A nanobody against a TrmB-like protein, step by step

Target sequence: MNSSTLSQKEQDIFALILESWPTSAVEIAEHFGEDLSSRESKKKASTKYSYYLQKLVEKHLLMSKRVGNALIVWPVRAEKLRTIHNILENEVQ

Starting nanobody: DVQLVESGGGLVQPGGSLRLSCAASESILNIAVIAWYRQGPGEQRELVAVIFSFGTTTYADSVKGRFTISRDNAKNMVYLLMSNLRPEDTAVYYCNRRRYRPWGQGTQVTVSS

Backbone model:
């Protein structure tokens, strides 16, 4: 698996997902303290974090499925990553 | 299963400082996110600061520039350094991972002249 270009935030998002899958962009945004108090702020947060989720899916780190209006993600099932360190060591290089 | 125990609260004058500690029962190397929350009398619990395992931090607007969250993975500790404290910072402070439902007892911070 090649994940050599994860940003710090992508690393933190992926680490969160490994711990709390399945999850969605809004749930992830909540952990980052984004404003979710209105429909408008939820949509903004969802759009922002869906960008990160889509990048991780494109890098083959996450699987995804649309359930209603939500994009639900989980780690690639085949051989769960052994530790987050392996992914990050490749990224740091 | 991971227990997080808060400590370091107390009575402090406005403008003062305190450092809260969050001691984990297990290694925090594999805990993706740990956060500090607070709850004032009759209020809902609110998020104060977040630290992620790779270094991302975030803060509530009401505490930005005054509070600093940090983690010491070797000691299995997360800290909240609170500076320039104000009476509205009075609350019970809790640390928790990813909105994990069982809350600890918390640590009381009282800012009073």
């Amino acid at each position: 698996m090649n994940s050599s270009t994860l940003s710090q935030k992508e690393q933190d998002i992926f680490a969160l997902i490994l711990e709390s899958w399945p999850t969605s962009a809004v749930e992830i945004a909540e952990h980052f303290g984004e404003d979710l108090s209105s429909r408008e702020s939820k949509k903004k947060a969802s759009t922002k974090y869906s960008y990160y989720l889509q990048k991780l899916v494109e890098k083959h780190l996450l699987m995804s499925k649309r359930v209603g209006n939500a994009l639900i993600v989980w780690p690639v099932r085949a051989e769960k990553l052994r530790t987050i360190h392996n992914i990050l060591e490749n990224e740091v290089q | 299963d991971v227990q997080l125990v808060e400590s370091g609260g107390g009575l402090v004058q406005p403008g003062g400082s305190l450092r809260l500690s969050c001691a984990a029962s297990e290694s925090i190397l594999n805990i993706a996110v740990i956060a500090w929350y607070r709850q004032g009398p009759g209020e809902q619990r609110e998020l104060v600061a977040v630290i992620f395992s790779f270094g991302t931090t975030t803060y509530a607007d009401s505490v930005k520039g005054r509070f600093t969250i940090s983690r010491d993975n070797a000691k299995n500790m997360v800290y909240l350094l609170m500076s320039n404290l104000r009476p509205e910072d009075t609350a019970v402070y809790y640390c928790n991972r990813r909105r994990y439902r069982p809350w600890g007892q918390g640590t009381q911070v009282t800012v009073s002249s």

The target was a transcription regulator TrmB N-terminal domain-containing protein from Candidatus Diapherotrites, possibly just one domain of it. The site comprised target residues Q8, K9, Q11, D12, A15, L16, E19, E30, H31 and F32 in helices, and G33 in a loop. Numbering runs sequentially along each chain, not by an antibody scheme. Nothing was tested at the bench: all structures and effects on binding were predictions.

At the start, the nanobody's CDR1 loop set A32 against target A15, L16 and E19, with a backbone hydrogen bond to E19. CDR2 gathered around target D12, while CDR3 formed salt bridges from R97 to target E19 and from R99 to target E30. Each step changed the nanobody and was compared with the template, the best design up to then.

The first step combined F52L, S53F and T56N in CDR2, and was predicted to weaken binding greatly. F52 had rested against target D12, H31 and F32, while S53 and T56 had hydrogen-bonded to D12. The variant could not be placed reliably on the target. Losing the ring or disturbing those bonds might explain this, but the changes could not be separated.

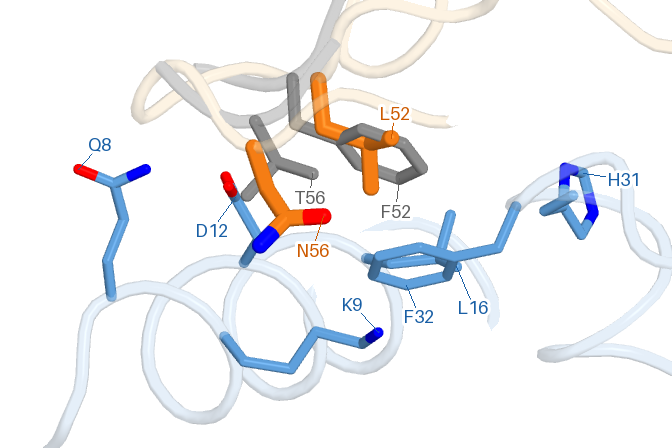
T56N and F52L near target D12, H31 and F32, with old side chains gray, new ones orange and target residues blue. Each close-up shows one of several predicted models, with close polar atoms joined by dashes; the discussion ignores those that don't recur across predictions.

S53L, in CDR2, was predicted to strengthen binding and became the template. Leucine kept serine's hydrogen bond to target D12, as a bond made by the backbone needs no hydroxyl side chain. No new contact accounted for the gain.

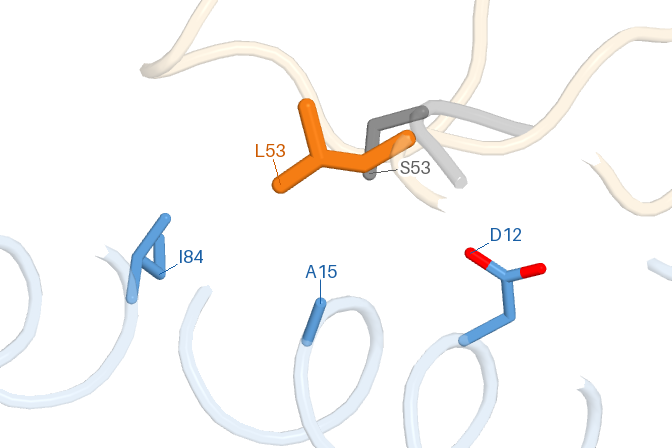
S53L with target D12, A15 and I84.

Next came A32K in CDR1 with V50H and F52H in CDR2, and predicted binding weakened sharply. No dependable complex emerged. A long, charged lysine may have been hard to fit against target A15 and L16, but the step also put polar histidines in place of F52 and of V50, which had grazed target H31.

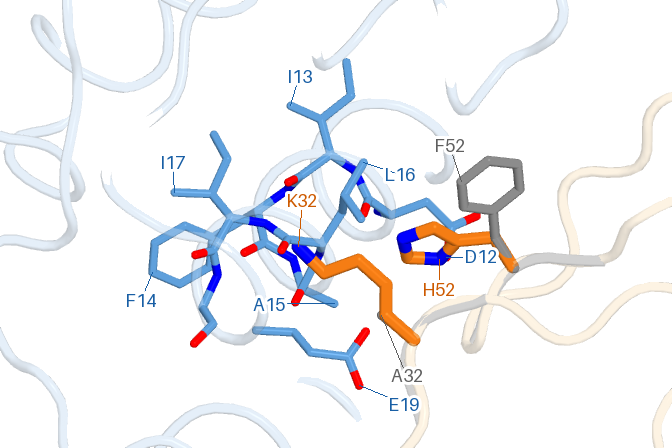
F52H and A32K laid onto the earlier pose, with target residues D12 through E19.

Together, L29V in CDR1, V50I in CDR2 and R98E in CDR3 were predicted to weaken binding. Position 29 stayed off the target, and position 50 still only brushed target H31. R98 had leaned on H31 and hydrogen-bonded to its backbone, whereas glutamate held no lasting contact, and neighbouring R99 lost its salt bridge to target E30. A negative charge near that acidic residue was a plausible cause, though it was not tested alone.

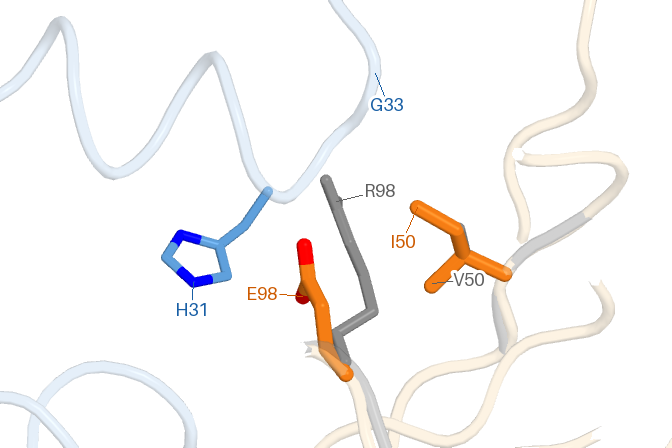
R98E and V50I with target H31 and G33, the old binder laid onto the new pose.

I31V, in CDR1, left predicted binding about the same and was not kept. Both side chains only skimmed target E19, so removing one carbon apparently mattered little.

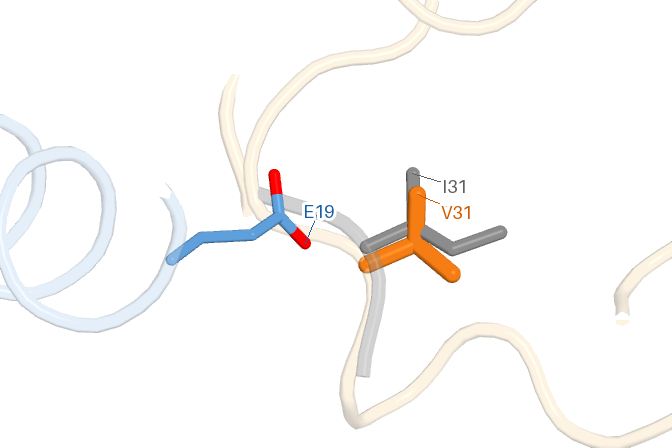
I31V beside target E19.

With T56R in CDR2, binding was predicted to weaken severely. Threonine had hydrogen-bonded to target D12 through both backbone and side chain, and had touched target F32. The arginine variant had no trustworthy placement. A positive charge might seem a good partner for aspartate, but such a long side chain probably could not fit where the short hydroxyl had.

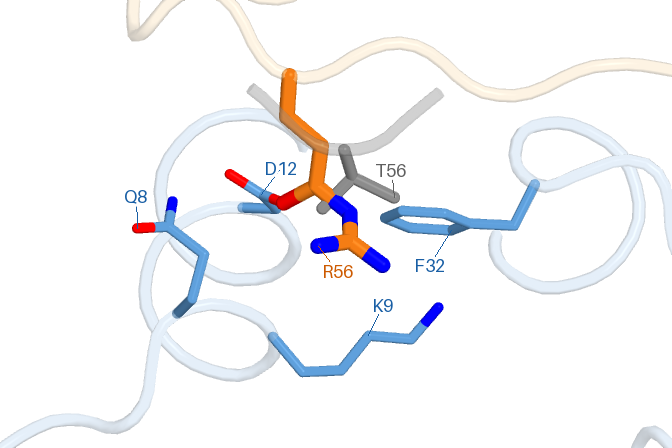
T56R with target Q8, K9, D12 and F32.

F54P, also in CDR2, was predicted to weaken binding drastically. Phenylalanine had covered target Q11, D12 and A15 and made a backbone hydrogen bond to D12. Proline has neither an aromatic ring nor a backbone NH to donate, and it restricts loop shape. Any of these could explain why the variant found no convincing position.

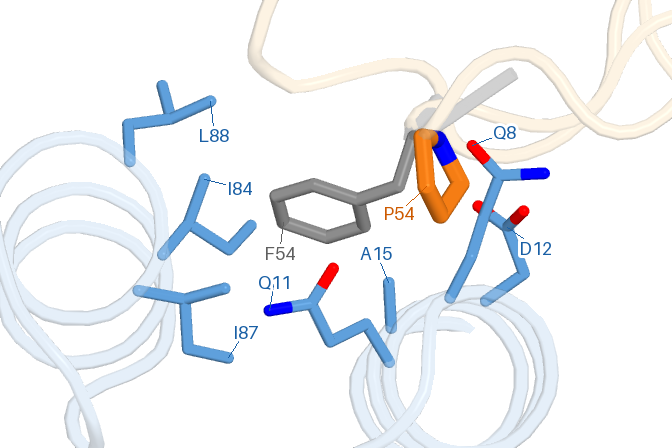
F54P laid onto the earlier pose, with target Q8, Q11, D12 and A15.

A step joining I31V and V33A in CDR1 with T56S in CDR2 was predicted to strengthen binding, and all three entered the template. V31 still skimmed target E19, while A33 kept a light touch on target L16 but left E19. S56 preserved threonine's hydrogen bonds to target D12 and gave up its contact with target F32. Elsewhere, F52 reached L16, the F54 backbone bonded to target Q8, and nanobody T58 bonded to the backbone of F32. Smaller side chains may have let the loops settle closer. Since I31V alone had been neutral, the other changes were likelier contributors, but neither was isolated.

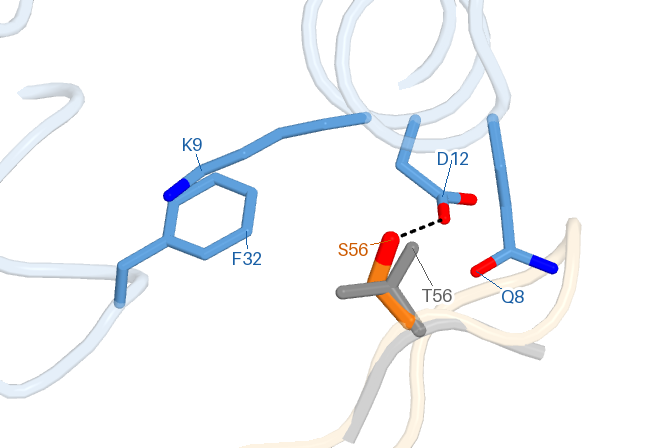
T56S with target Q8, K9, D12 and F32, the old binder laid onto the new pose.

F54L was predicted to weaken binding by a wide margin. The contacts of F54 with target Q8, Q11, D12 and A15 gave way to an uncertain complex. Unlike proline, leucine retains the backbone NH, so the two results together suggested that the broad, flat ring itself mattered.

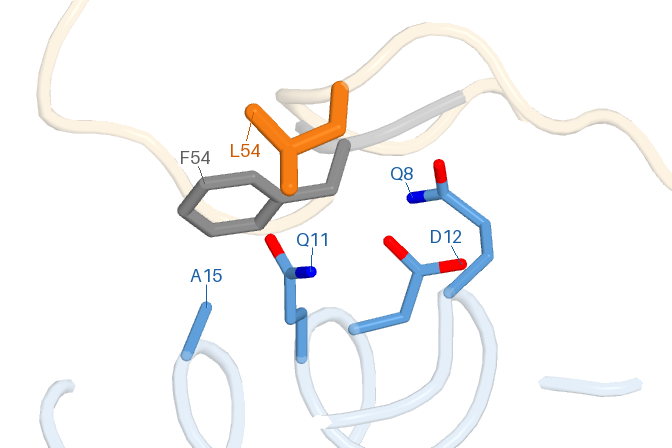
F54L with target Q8, Q11, D12 and A15.

Predicted binding also weakened with G55A in CDR2, though less severely. Alanine, like glycine, sat just within reach of target Q8 and D12, but neighbouring F54 lost contact with target A15. Glycine allows backbone angles that other residues resist, so the added methyl may have strained the turn.

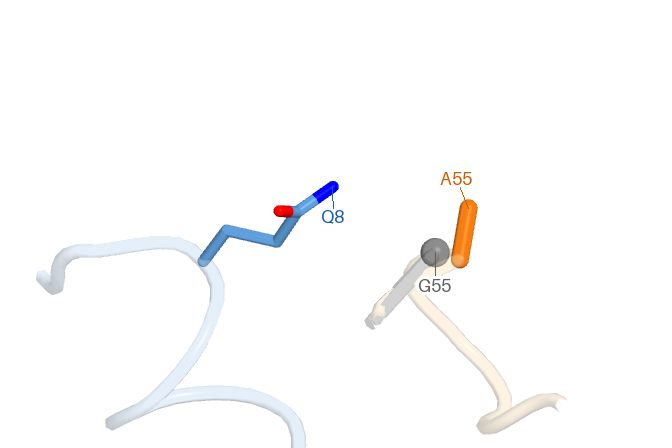
G55A near target Q8, the old binder laid onto the new pose.

F52W was predicted to weaken binding greatly. Phenylalanine had nestled among target D12, L16, H31 and F32, and with tryptophan the nanobody could not be docked with any certainty. The double ring was probably too large for that space.

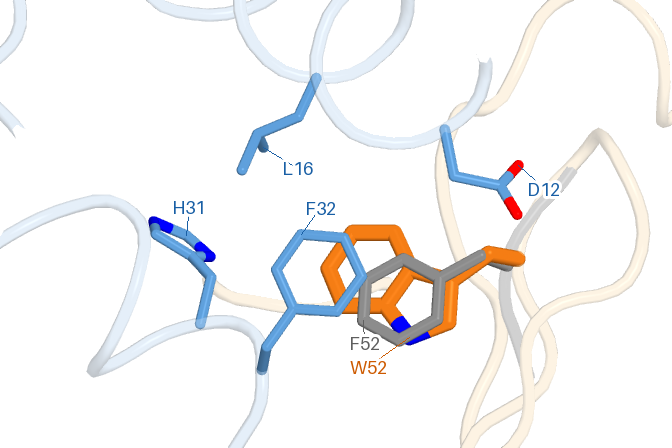
F52W among target D12, L16, H31 and F32.

For A32G in CDR1, the prediction was much weaker binding. Alanine had fitted against target A15, L16 and E19, and the glycine variant lacked a reliable binding position. Removing the methyl probably both left a gap and loosened the backbone that bonded to E19.

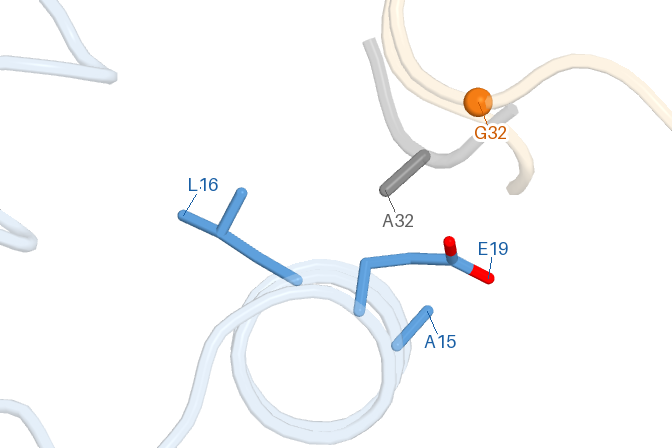
A32G with target A15, L16 and E19.

Combining F54L and S56R in CDR2 with R97G in CDR3 was predicted to weaken binding heavily. No credible complex formed. The step removed the ring over target Q11 and A15, the hydroxyl at target D12 and the salt bridge to target E19. Leucine at 54 and arginine at 56 had each been very costly alone, so little could be learned about R97.

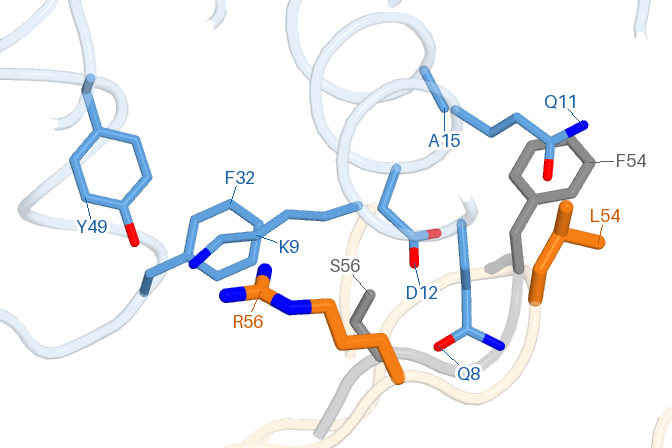
F54L and S56R laid onto the earlier pose, with target Q8, Q11, D12, A15 and F32.

F52N and L53K in CDR2, made with R99N in CDR3, were likewise predicted to weaken binding steeply, leaving the placement unresolved. Asparagine could neither match the nonpolar surface of F52 nor replace the salt bridge from R99 to target E30, and lysine added a charge where L53 had bonded to target D12 by its backbone. The share of each change was unknown.

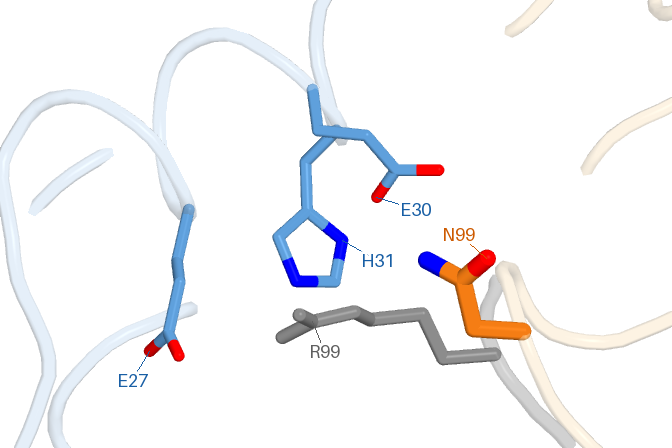
R99N laid onto the earlier pose, with target E27, E30 and H31.

V50L, in CDR2, was predicted to weaken binding. Valine had only grazed target H31, whereas leucine pressed against target F32. Meanwhile nanobody T58 lost its packing against F32, and F52 lost target L16. The longer side chain seemed to win its contact by displacing more useful ones.

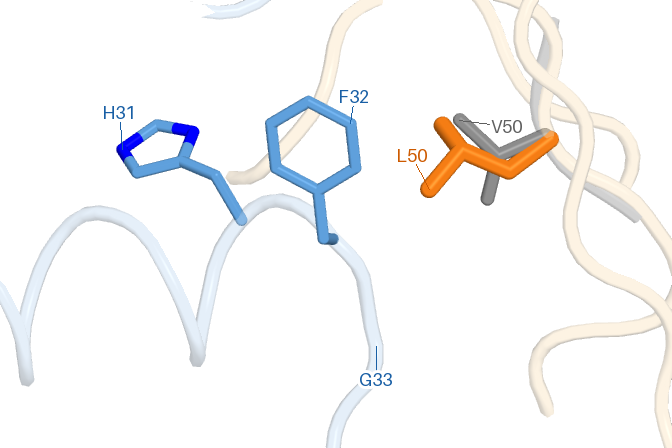
V50L with target H31, F32 and G33, the old binder laid onto the new pose.

Weaker binding was also predicted for F52Y. Tyrosine stayed against target D12, H31 and F32 and hydrogen-bonded to the side chain and backbone of H31. Nanobody G55 gained a bond to D12, and R98 one to H31. However, positions 52 and 32 of the nanobody both lost target L16, F54 lost target A15, and T58 lost its bond to the F32 backbone. Accommodating the hydroxyl apparently shifted the interface, costing more than the new bonds repaid.

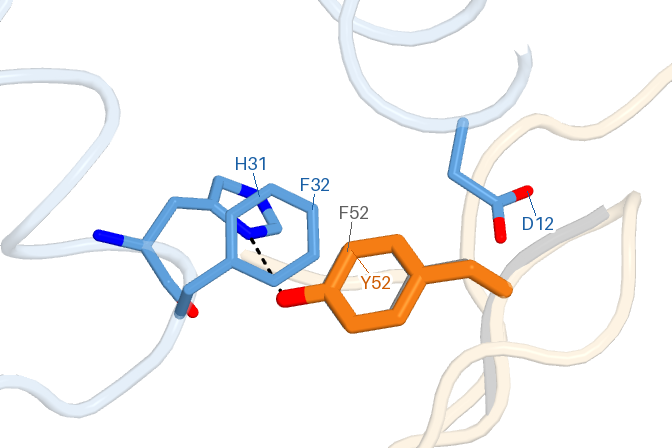
F52Y with target D12, H31 and F32, the old binder laid onto the new pose.

T57I, in CDR2, was predicted to strengthen binding and was kept. Neither threonine nor isoleucine held a persistent contact with the target, but the G55 backbone gained a hydrogen bond to target D12. The effect was presumably indirect, perhaps through the shape of the loop.

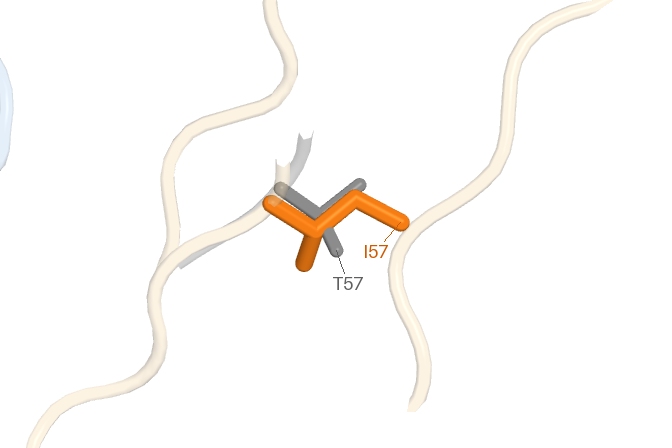
T57I, with no target residue close enough to be drawn.

That variant was the best overall. It carried I31V, V33A, S53L, T56S and T57I, had a confidently modelled interface, and was predicted to bind much more strongly than the starting nanobody.

Final nanobody: DVQLVESGGGLVQPGGSLRLSCAASESILNVAAIAWYRQGPGEQRELVAVIFLFGSITYADSVKGRFTISRDNAKNMVYLLMSNLRPEDTAVYYCNRRRYRPWGQGTQVTVSS

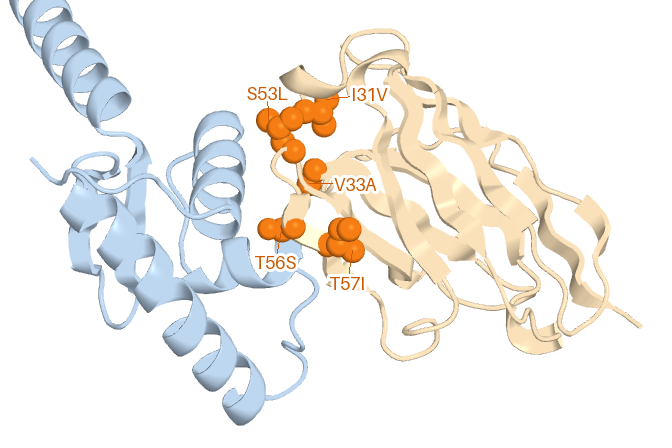
The final complex, with the target pale blue, the binder pale orange and side chains that differ from the start as orange spheres.

For this target, the predictions favored a CDR2 turn that surrounded target D12 with backbone hydrogen bonds from nanobody positions 53 to 56, with glycine at 55 and a small hydroxyl side chain at 56. They favored phenylalanine at 52, against target L16 and F32, and at 54, against target Q11 and D12, with alanine at 32 facing target A15, L16 and E19. T58 held target F32, while arginines at 97 to 99 engaged target E19, E30 and H31, although those arginines were only ever changed alongside other residues. Leucine at 53 and isoleucine at 57 helped without new side-chain contacts. The changes to avoid, by these predictions, were extra bulk at 50, 52, 55 or 56, loss of the ring at 54 or the methyl at 32, and probably negative charge at 98.